A phenylalanine flanked by lysines marks a largely helical site on region 4 of *Ruminococcus* sigma-70, the target of the antibody Fv examined here. All structures and binding effects are computed, and none has been measured.

Target: MDTGIPDTSRSASCDDKIISALINEFLDTLTQNKCDMFVKRYWYGESIEQIAKEMGFTNSKVKTTLHRTREGLRKFLEKKGVSP

Starting Fv: VH: QVQLQQSGDDLVKPGASVKLSCKASGYDFADDFMDWIKQRPGQGLEWIGRIEPDTGNTYYNEIFKGKATLTVDISSSTAYIQLSSLSSEDSAVYFCARSEDGEPGFPYWGQGTSVTVSS VL: DIQMTQSPASLSASVGETVTITCRTSGDISYFLAWYQQKQGKSPQLLVYNADDLADGVPSRFSGSGSVTQYTLKISSLQPEDFGNYYCQHSRSRLVTFGGGTKVEIK

Here is the predicted structure of the unmutated complex.
Amino acid sequence: MDTGIPDTSRSASCDDKIISALINEFLDTLTQNKCDMFVKRYWYGESIEQIAKEMGFTNSKVKTTLHRTREGLRKFLEKKGVSP
Amino acid sequence: QVQLQQSGDDLVKPGASVKLSCKASGYDFADDFMDWIKQRPGQGLEWIGRIEPDTGNTYYNEIFKGKATLTVDISSSTAYIQLSSLSSEDSAVYFCARSEDGEPGFPYWGQGTSVTVSS
Amino acid sequence: DIQMTQSPASLSASVGETVTITCRTSGDISYFLAWYQQKQGKSPQLLVYNADDLADGVPSRFSGSGSVTQYTLKISSLQPEDFGNYYCQHSRSRLVTFGGGTKVEIK
Repeated sequence: MDTGIPDTSRSASCDDKIISALINEFLDTLTQNKCDMFVKRYWYGESIEQIAKEMGFTNSKVKTTLHRTREGLRKFLEKKGVSP
Repeated sequence: QVQLQQSGDDLVKPGASVKLSCKASGYDFADDFMDWIKQRPGQGLEWIGRIEPDTGNTYYNEIFKGKATLTVDISSSTAYIQLSSLSSEDSAVYFCARSEDGEPGFPYWGQGTSVTVSS
Repeated sequence: DIQMTQSPASLSASVGETVTITCRTSGDISYFLAWYQQKQGKSPQLLVYNADDLADGVPSRFSGSGSVTQYTLKISSLQPEDFGNYYCQHSRSRLVTFGGGTKVEIK
């Protein structure tokens, strides 16, 4: 199930399309709430406070969840040879 | 400390249904998937399905659709699997298992519940 | 969807030997692979996650490796407590698949 990146990504290089596909692979491992939270933050640009209000979580829960999700993504991308 | 405590073993008749439980403690039950795995005597591990506790969303191995139904009770931090139309093929140990956020694999497993289907 | 073939189905080895177990997949699984040990009558125990990350408390003689469609669990200097069954496991699109298992017997 493709749960992540909005379809409007365009003018991207081949490397950018590969990175977007990798991020979607990673997002497909998450529960729906964690995936939605990540997409709201990094694609729709919502603040921590806005996400927490919209989804019914505390600010602290959102921050912690996003931090853990970013670390998981970083580890995954490193294994795929994307990060230094 | 994370613990998954499963219900006691069951002896059931063919054609009946059984509902097994897995009570979680030591973490926020709503945070992660709860998975169920079947193992027949002398056989390998077979994934049945998983549930997201806070949304109720379920994902099933196709061969268990119609056989298994996964549910949760958030207030008691308990996951359930109901197995219907039991036959000898359903005699097995059933495990619950939990992943951790962002990591594939199951570091936490229940002790298993043995279901025996006999006439 | 993703088919997993684990080999060998069984092996016999002496204490001190190094053994390897392989899991092959029908498509690229992007390091979303785990390895488990299961002793008879017990629940499986996680050994390796993310293909090559050792789980907490697991002895360093266990290691995972691989990429794309082929992944390997290596047990260096096999100990008596290492015999039992081993399984690989993959997840994709929130679905999970286990390999068929490898029985490791001590000679």

Numbering is sequential along each chain. Antibody residues carry VH or VL, and unprefixed residues belong to the target. Each trial is compared with the template, the best design so far, which changes only when a variant improves on it.

Trial 1, VL N50E/D53V, alters two CDR-L2 contacts with K79, a backbone hydrogen bond and a salt bridge respectively. The variant is predicted to bind less strongly. Both new residues only graze K79, so the added glutamate apparently cannot replace the lost ion pair.

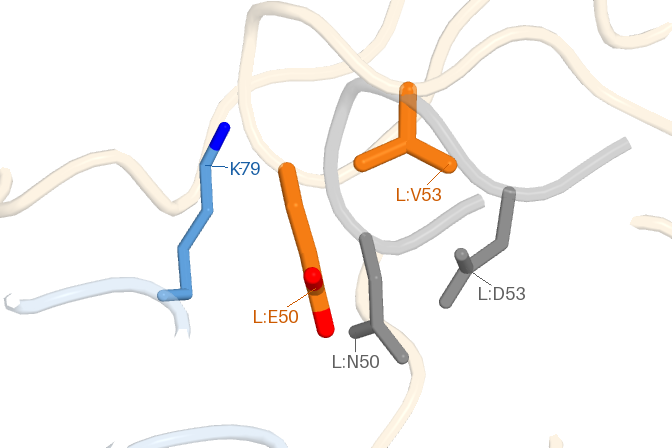
VL N50E/D53V near K79, with old side chains gray, new ones orange and target residues blue. Each close-up shows one of several predicted models, with close polar atoms joined by dashes; the text counts only contacts that most of the models share.

Trial 2 combines VH D28T/T55P with VL F32Y. VH D28 pairs with K61, VH T55 brushes N33, and VL F32 packs against E25, T29 and F76. The modelled complex shows impaired binding. Both VH positions lose contact, the tyrosine misses E25, and VL S30 leaves F76. The lost salt bridge and reduced packing may both contribute.

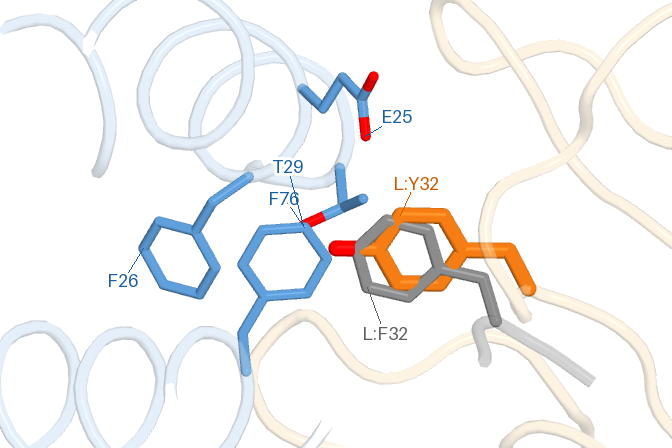
VL F32Y with E25, F26, T29 and F76.

Trial 3, VH E52D/D101F, replaces a CDR-H2 glutamate that packs on T31 and Q32 and bonds to the Q32 backbone, and a CDR-H3 aspartate paired with K34. Predicted engagement fades. The shorter acid keeps its hydrogen bond, while the phenylalanine lies against K34, R68 and T69. Such packing may poorly repay the salt bridges lost here and between VL D28 and K80.

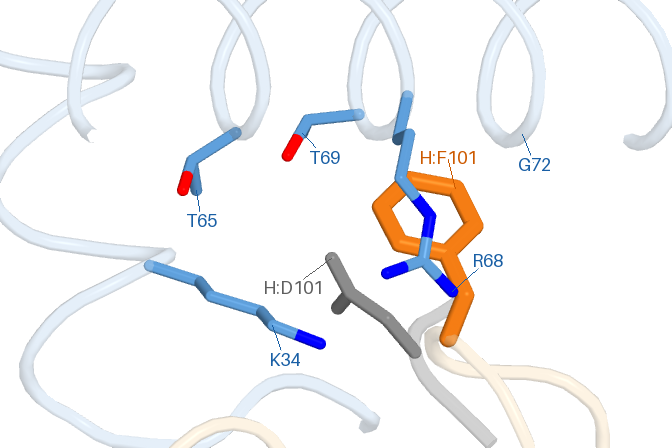
VH D101F with K34, R68 and T69.

Trial 4 joins VH F33T/D54N/N57R to VL D53N. VH F33 covers L30 and T31, VH D54 hydrogen-bonds to N33, VH N57 skims Q32, and VL D53 pairs with K79. The variant probably binds less strongly, according to the prediction. The arginine packs on Q32, but the other three barely reach the target, plausibly a net loss.

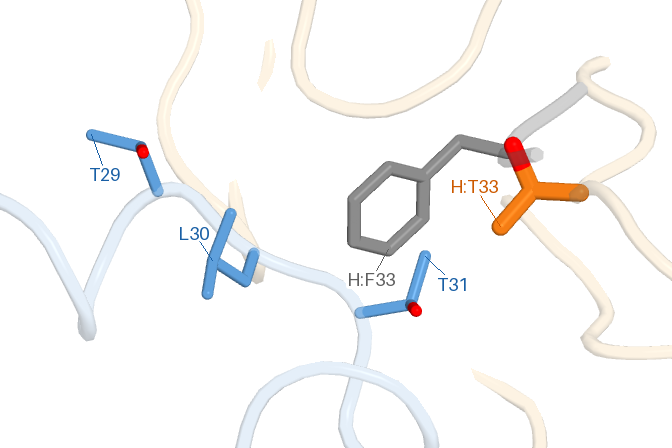
VH F33T with T29, L30 and T31.

Trial 5, VL F32K/R94T, replaces the ring on E25, T29 and F76 and a CDR-L3 arginine bonded to the D28 and L30 backbones. Predicted binding is severely impaired. No reliable pose emerges, leaving the cause open, although lysine is a poor chemical substitute for an aromatic ring.

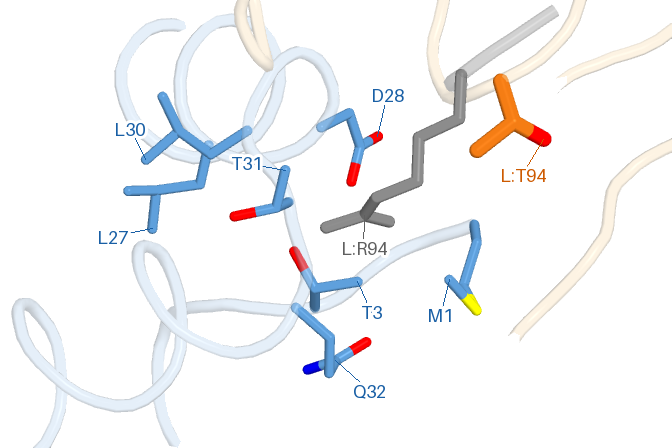
VL R94T, overlaid on the template's pose, with D28, L30 and T31.

Trial 6 is VL Y31F/S93G/R94K. VL Y31 packs on K79 and K80 and bonds to the K79 backbone, VL S93 grazes M1 and D28, and VL R94 holds the D28 and L30 backbones. Engagement is expected to intensify, and this variant becomes the template. Phenylalanine preserves the packing without the hydrogen bond, glycine makes little contact, and the lysine forms a salt bridge with D28. VH E52 also gains a bond to the N33 backbone. The new ion pair is a plausible, though not isolated, cause.

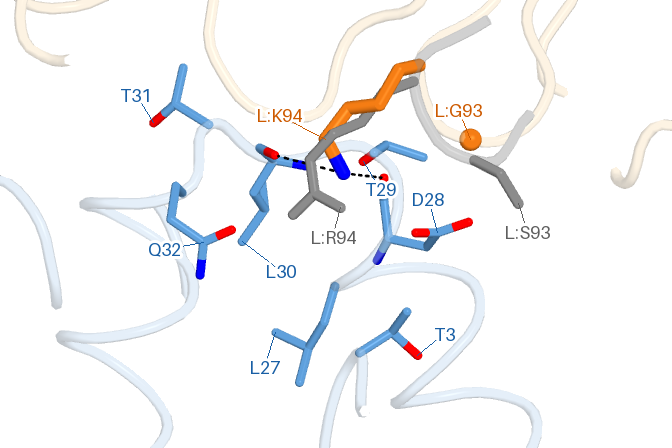
VL R94K/S93G with D28, T29 and L30.

Trial 7, VH E52D/D54G, alters the glutamate spanning T31 to N33 and the aspartate bonded to N33. The variant is predicted to bind more strongly and is carried forward. VH D52 retains T31 packing and the Q32 backbone bond, while glycine scarcely meets N33. VH D31 gains a backbone bond to T31, and VH T55 packs on Q32, suggesting that smaller residues let the loops settle closer. VH E52D also appeared in trial 3, so its effect cannot be separated from its partners'.

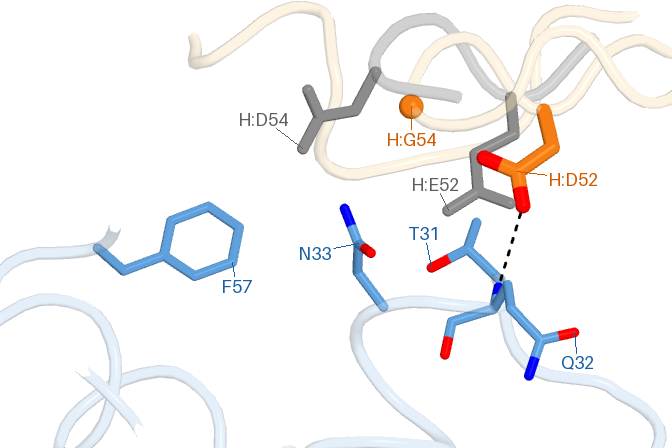
VH E52D/D54G with T31, Q32 and N33.

Trial 8, VH F33E/D52V, changes both residues packed on T31, which also contact L30 and the Q32 backbone respectively. The modelled complex shows greatly impaired binding. Glutamate keeps only T31, and valine cannot supply the side-chain hydrogen bond. The pose shifts, separating VH D28 from K61 and bringing VL D28 near the like-charged E25, which suggests that the replaced pair helps position the Fv.

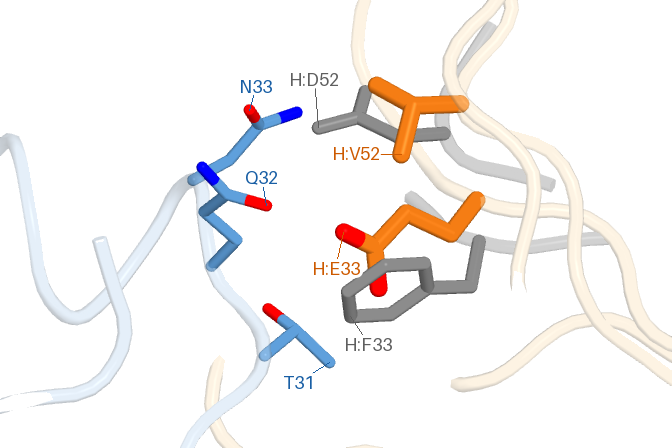
VH F33E/D52V with T31, Q32 and N33, the template overlaid on the new pose.

Trial 9, VH F33W with VL F31D, replaces the rings on L30/T31 and K79/K80 respectively. Predicted engagement weakens. Tryptophan retains its packing and adds a bond to the T29 backbone, whereas the aspartate makes no lasting contact. The lysines' aliphatic stems may suit a ring better than a short acid.

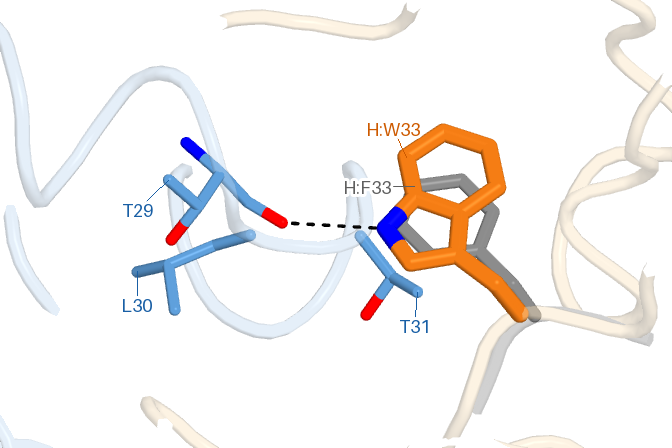
VH F33W with T29, L30 and T31.

Trial 10 combines VH D101E with VL S30R/F31H. In this template VH D101 pairs with R68, VL S30 hydrogen-bonds to E25 and K80 beside F76, and VL F31 covers K79 and K80. The variant is expected to bind far less strongly. Its pose is uncertain, so contacts offer no explanation, though an arginine might crowd or repel K80.

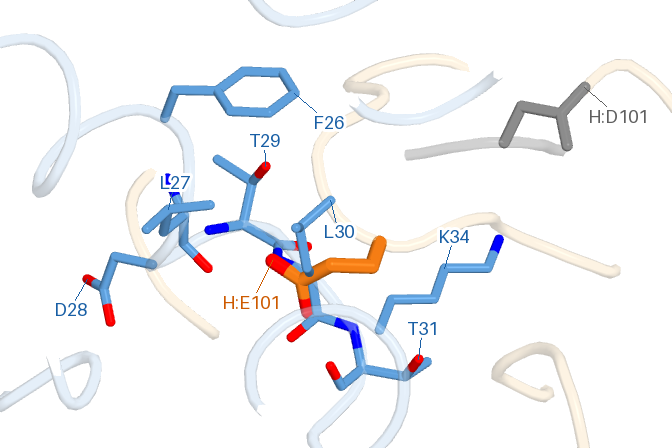
VH D101E, overlaid on the template's pose, with T29, L30 and K34.

Trial 11, VH D31Q/D32Q/E103W, removes acids paired with K61, K34 and K75 respectively. Binding is impaired in the model. VH Q31 keeps the backbone bonds to T31 and K34, but all three salt bridges disappear, along with the VL S30 hydrogen bonds. Neutral side chains presumably complement this basic surface less well.

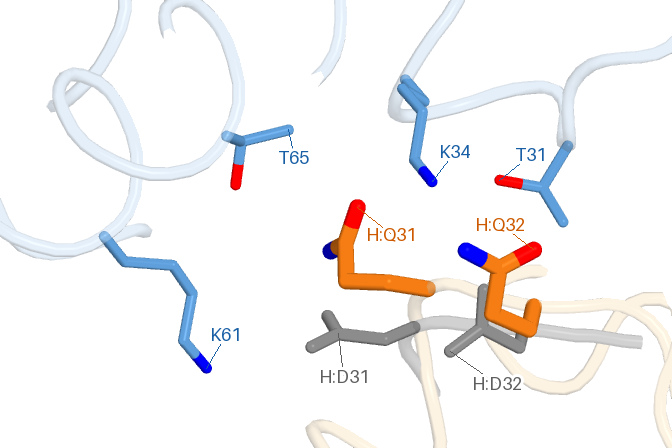
VH D31Q/D32Q with T31, K34 and K61.

Trial 12 joins VH D101P to VL F32M/Y49I. VH D101 pairs with R68, VL F32 packs on T29 and F76, and framework VL Y49 brushes K75. Predicted engagement declines. Proline rests on K34, methionine reaches only F76, and isoleucine loses contact. The missing charge and narrower packing are likely contributors.

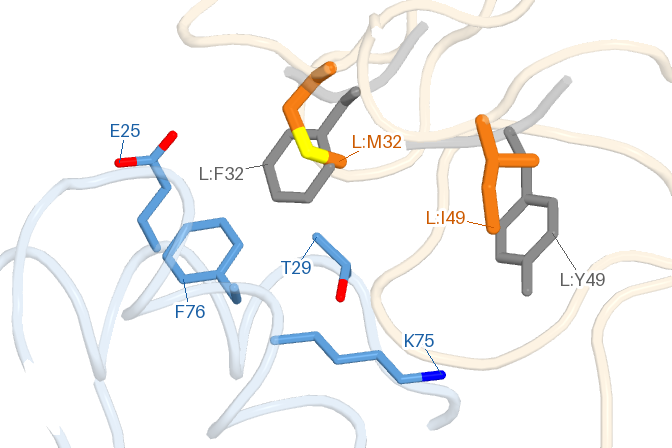
VL F32M/Y49I with T29, K75 and F76.

Trial 13, VH F33L with VL F31M/D52K, replaces the rings on L30/T31 and K79/K80 and an aspartate paired with K79. The variant is predicted to bind less strongly. The pose shifts, leucine keeps only T31, methionine grazes K80, and the lysine finds no partner. Aliphatic residues seem to cover these patches poorly, and K79 may repel the reversed charge.

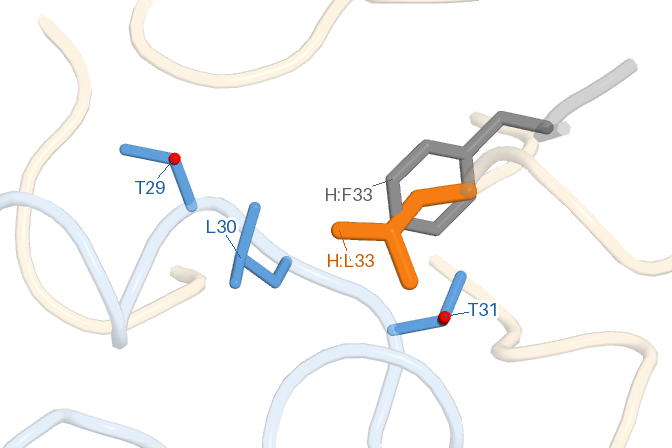
VH F33L with T29, L30 and T31.

Trial 14 combines VH D31E with VL F32I/D52E/G93H. The aspartates pair with K61 and K79 respectively, VL F32 packs on T29 and F76, and VL G93 skims D28 and T29. The computed complex shows greatly impaired binding. VH E31 reaches both K61 and R68, and the histidine backbone bonds to D28. However, isoleucine abandons T29 and F76, while VL E52 and VL F31 lose K79. These losses apparently outweigh the gains.

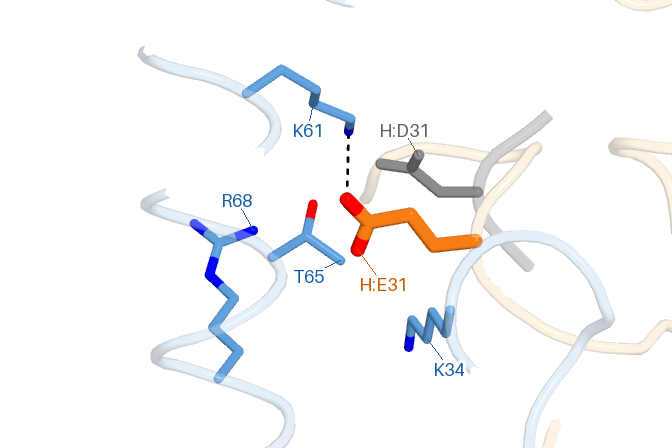
VH D31E with K34, K61 and R68.

Trial 15 is VH D52Q with VL S30N/D53I/K94R. The old residues bond to the Q32 backbone, E25/K80, K79 and D28 respectively. Engagement is expected to fade sharply. Without a dependable pose, the loss cannot be assigned among these four polar contacts.

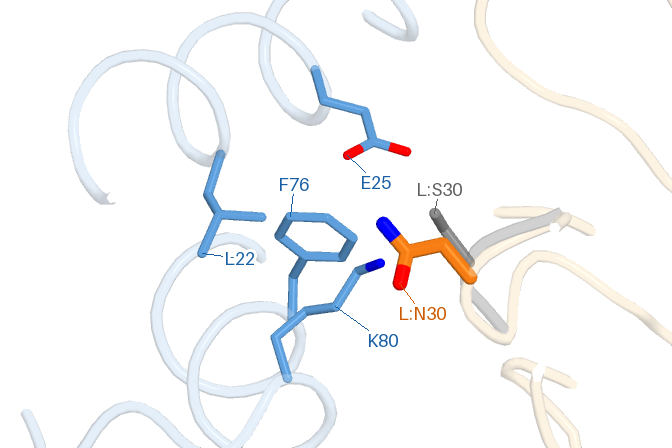
VL S30N, overlaid on the template's pose, with E25, F76 and K80.

Trial 16 combines VH A30T/T55N/G102R with VL R92K. VH T55 packs on Q32, VH G102 grazes T29, L30 and K34, and the other two lack steady contacts. The variant is predicted to bind more strongly and becomes the template. VL K92 packs and pairs with E25, the likeliest benefit, though no variant isolates it. The VH contacts explain no gain: threonine stays free, asparagine only brushes Q32, arginine approaches the like-charged R68, and VH E103 loses K75.

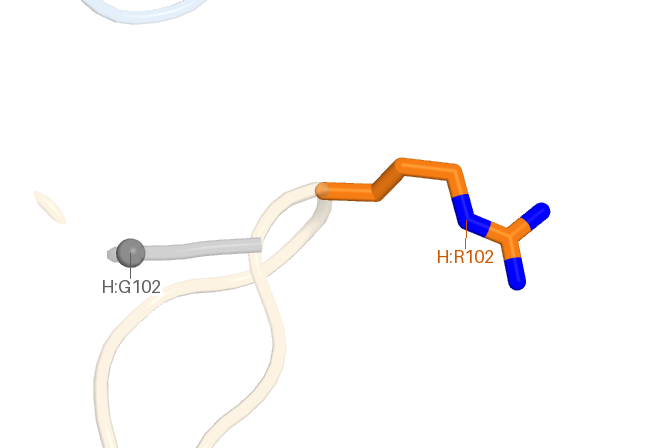
VH G102R, with the template overlaid on the new pose and no target residue close enough to be drawn.

This design is the best overall, with a confidently modelled interface and far better predicted binding than the start. It carries VH A30T/E52D/D54G/T55N/G102R and VL Y31F/R92K/S93G/R94K.

Final Fv: VH: QVQLQQSGDDLVKPGASVKLSCKASGYDFTDDFMDWIKQRPGQGLEWIGRIDPGNGNTYYNEIFKGKATLTVDISSSTAYIQLSSLSSEDSAVYFCARSEDREPGFPYWGQGTSVTVSS VL: DIQMTQSPASLSASVGETVTITCRTSGDISFFLAWYQQKQGKSPQLLVYNADDLADGVPSRFSGSGSVTQYTLKISSLQPEDFGNYYCQHSKGKLVTFGGGTKVEIK

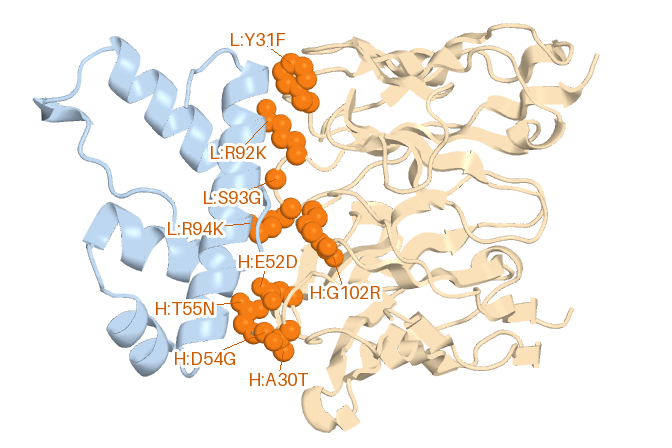
The final complex, with the target pale blue, the Fv pale orange and substituted side chains as orange spheres.

Although every trial mixes substitutions, the predictions consistently favor aromatic packing surrounded by matched charges. Phenylalanines suit VH 33 on L30 and T31, VL 31 on K79 and K80, and VL 32 on E25, T29 and F76. Aspartates suit the basic residues: VH 28 and VH 31 for K61, VH 32 and VH 101 for K34, and VL 52 and VL 53 for K79. Lysines at VL 92 and VL 94 meet the acidic E25 and D28. Small residues complete the interface, with serine at VL 30 bridging E25 and K80, and aspartate at VH 52 bonding to the Q32 backbone alongside glycine at VH 54. The predictions disfavor replacing the rings with aliphatic or charged residues, neutralizing or reversing the acids that face lysines, enlarging VL S30, and adding contacts at the expense of these established ones.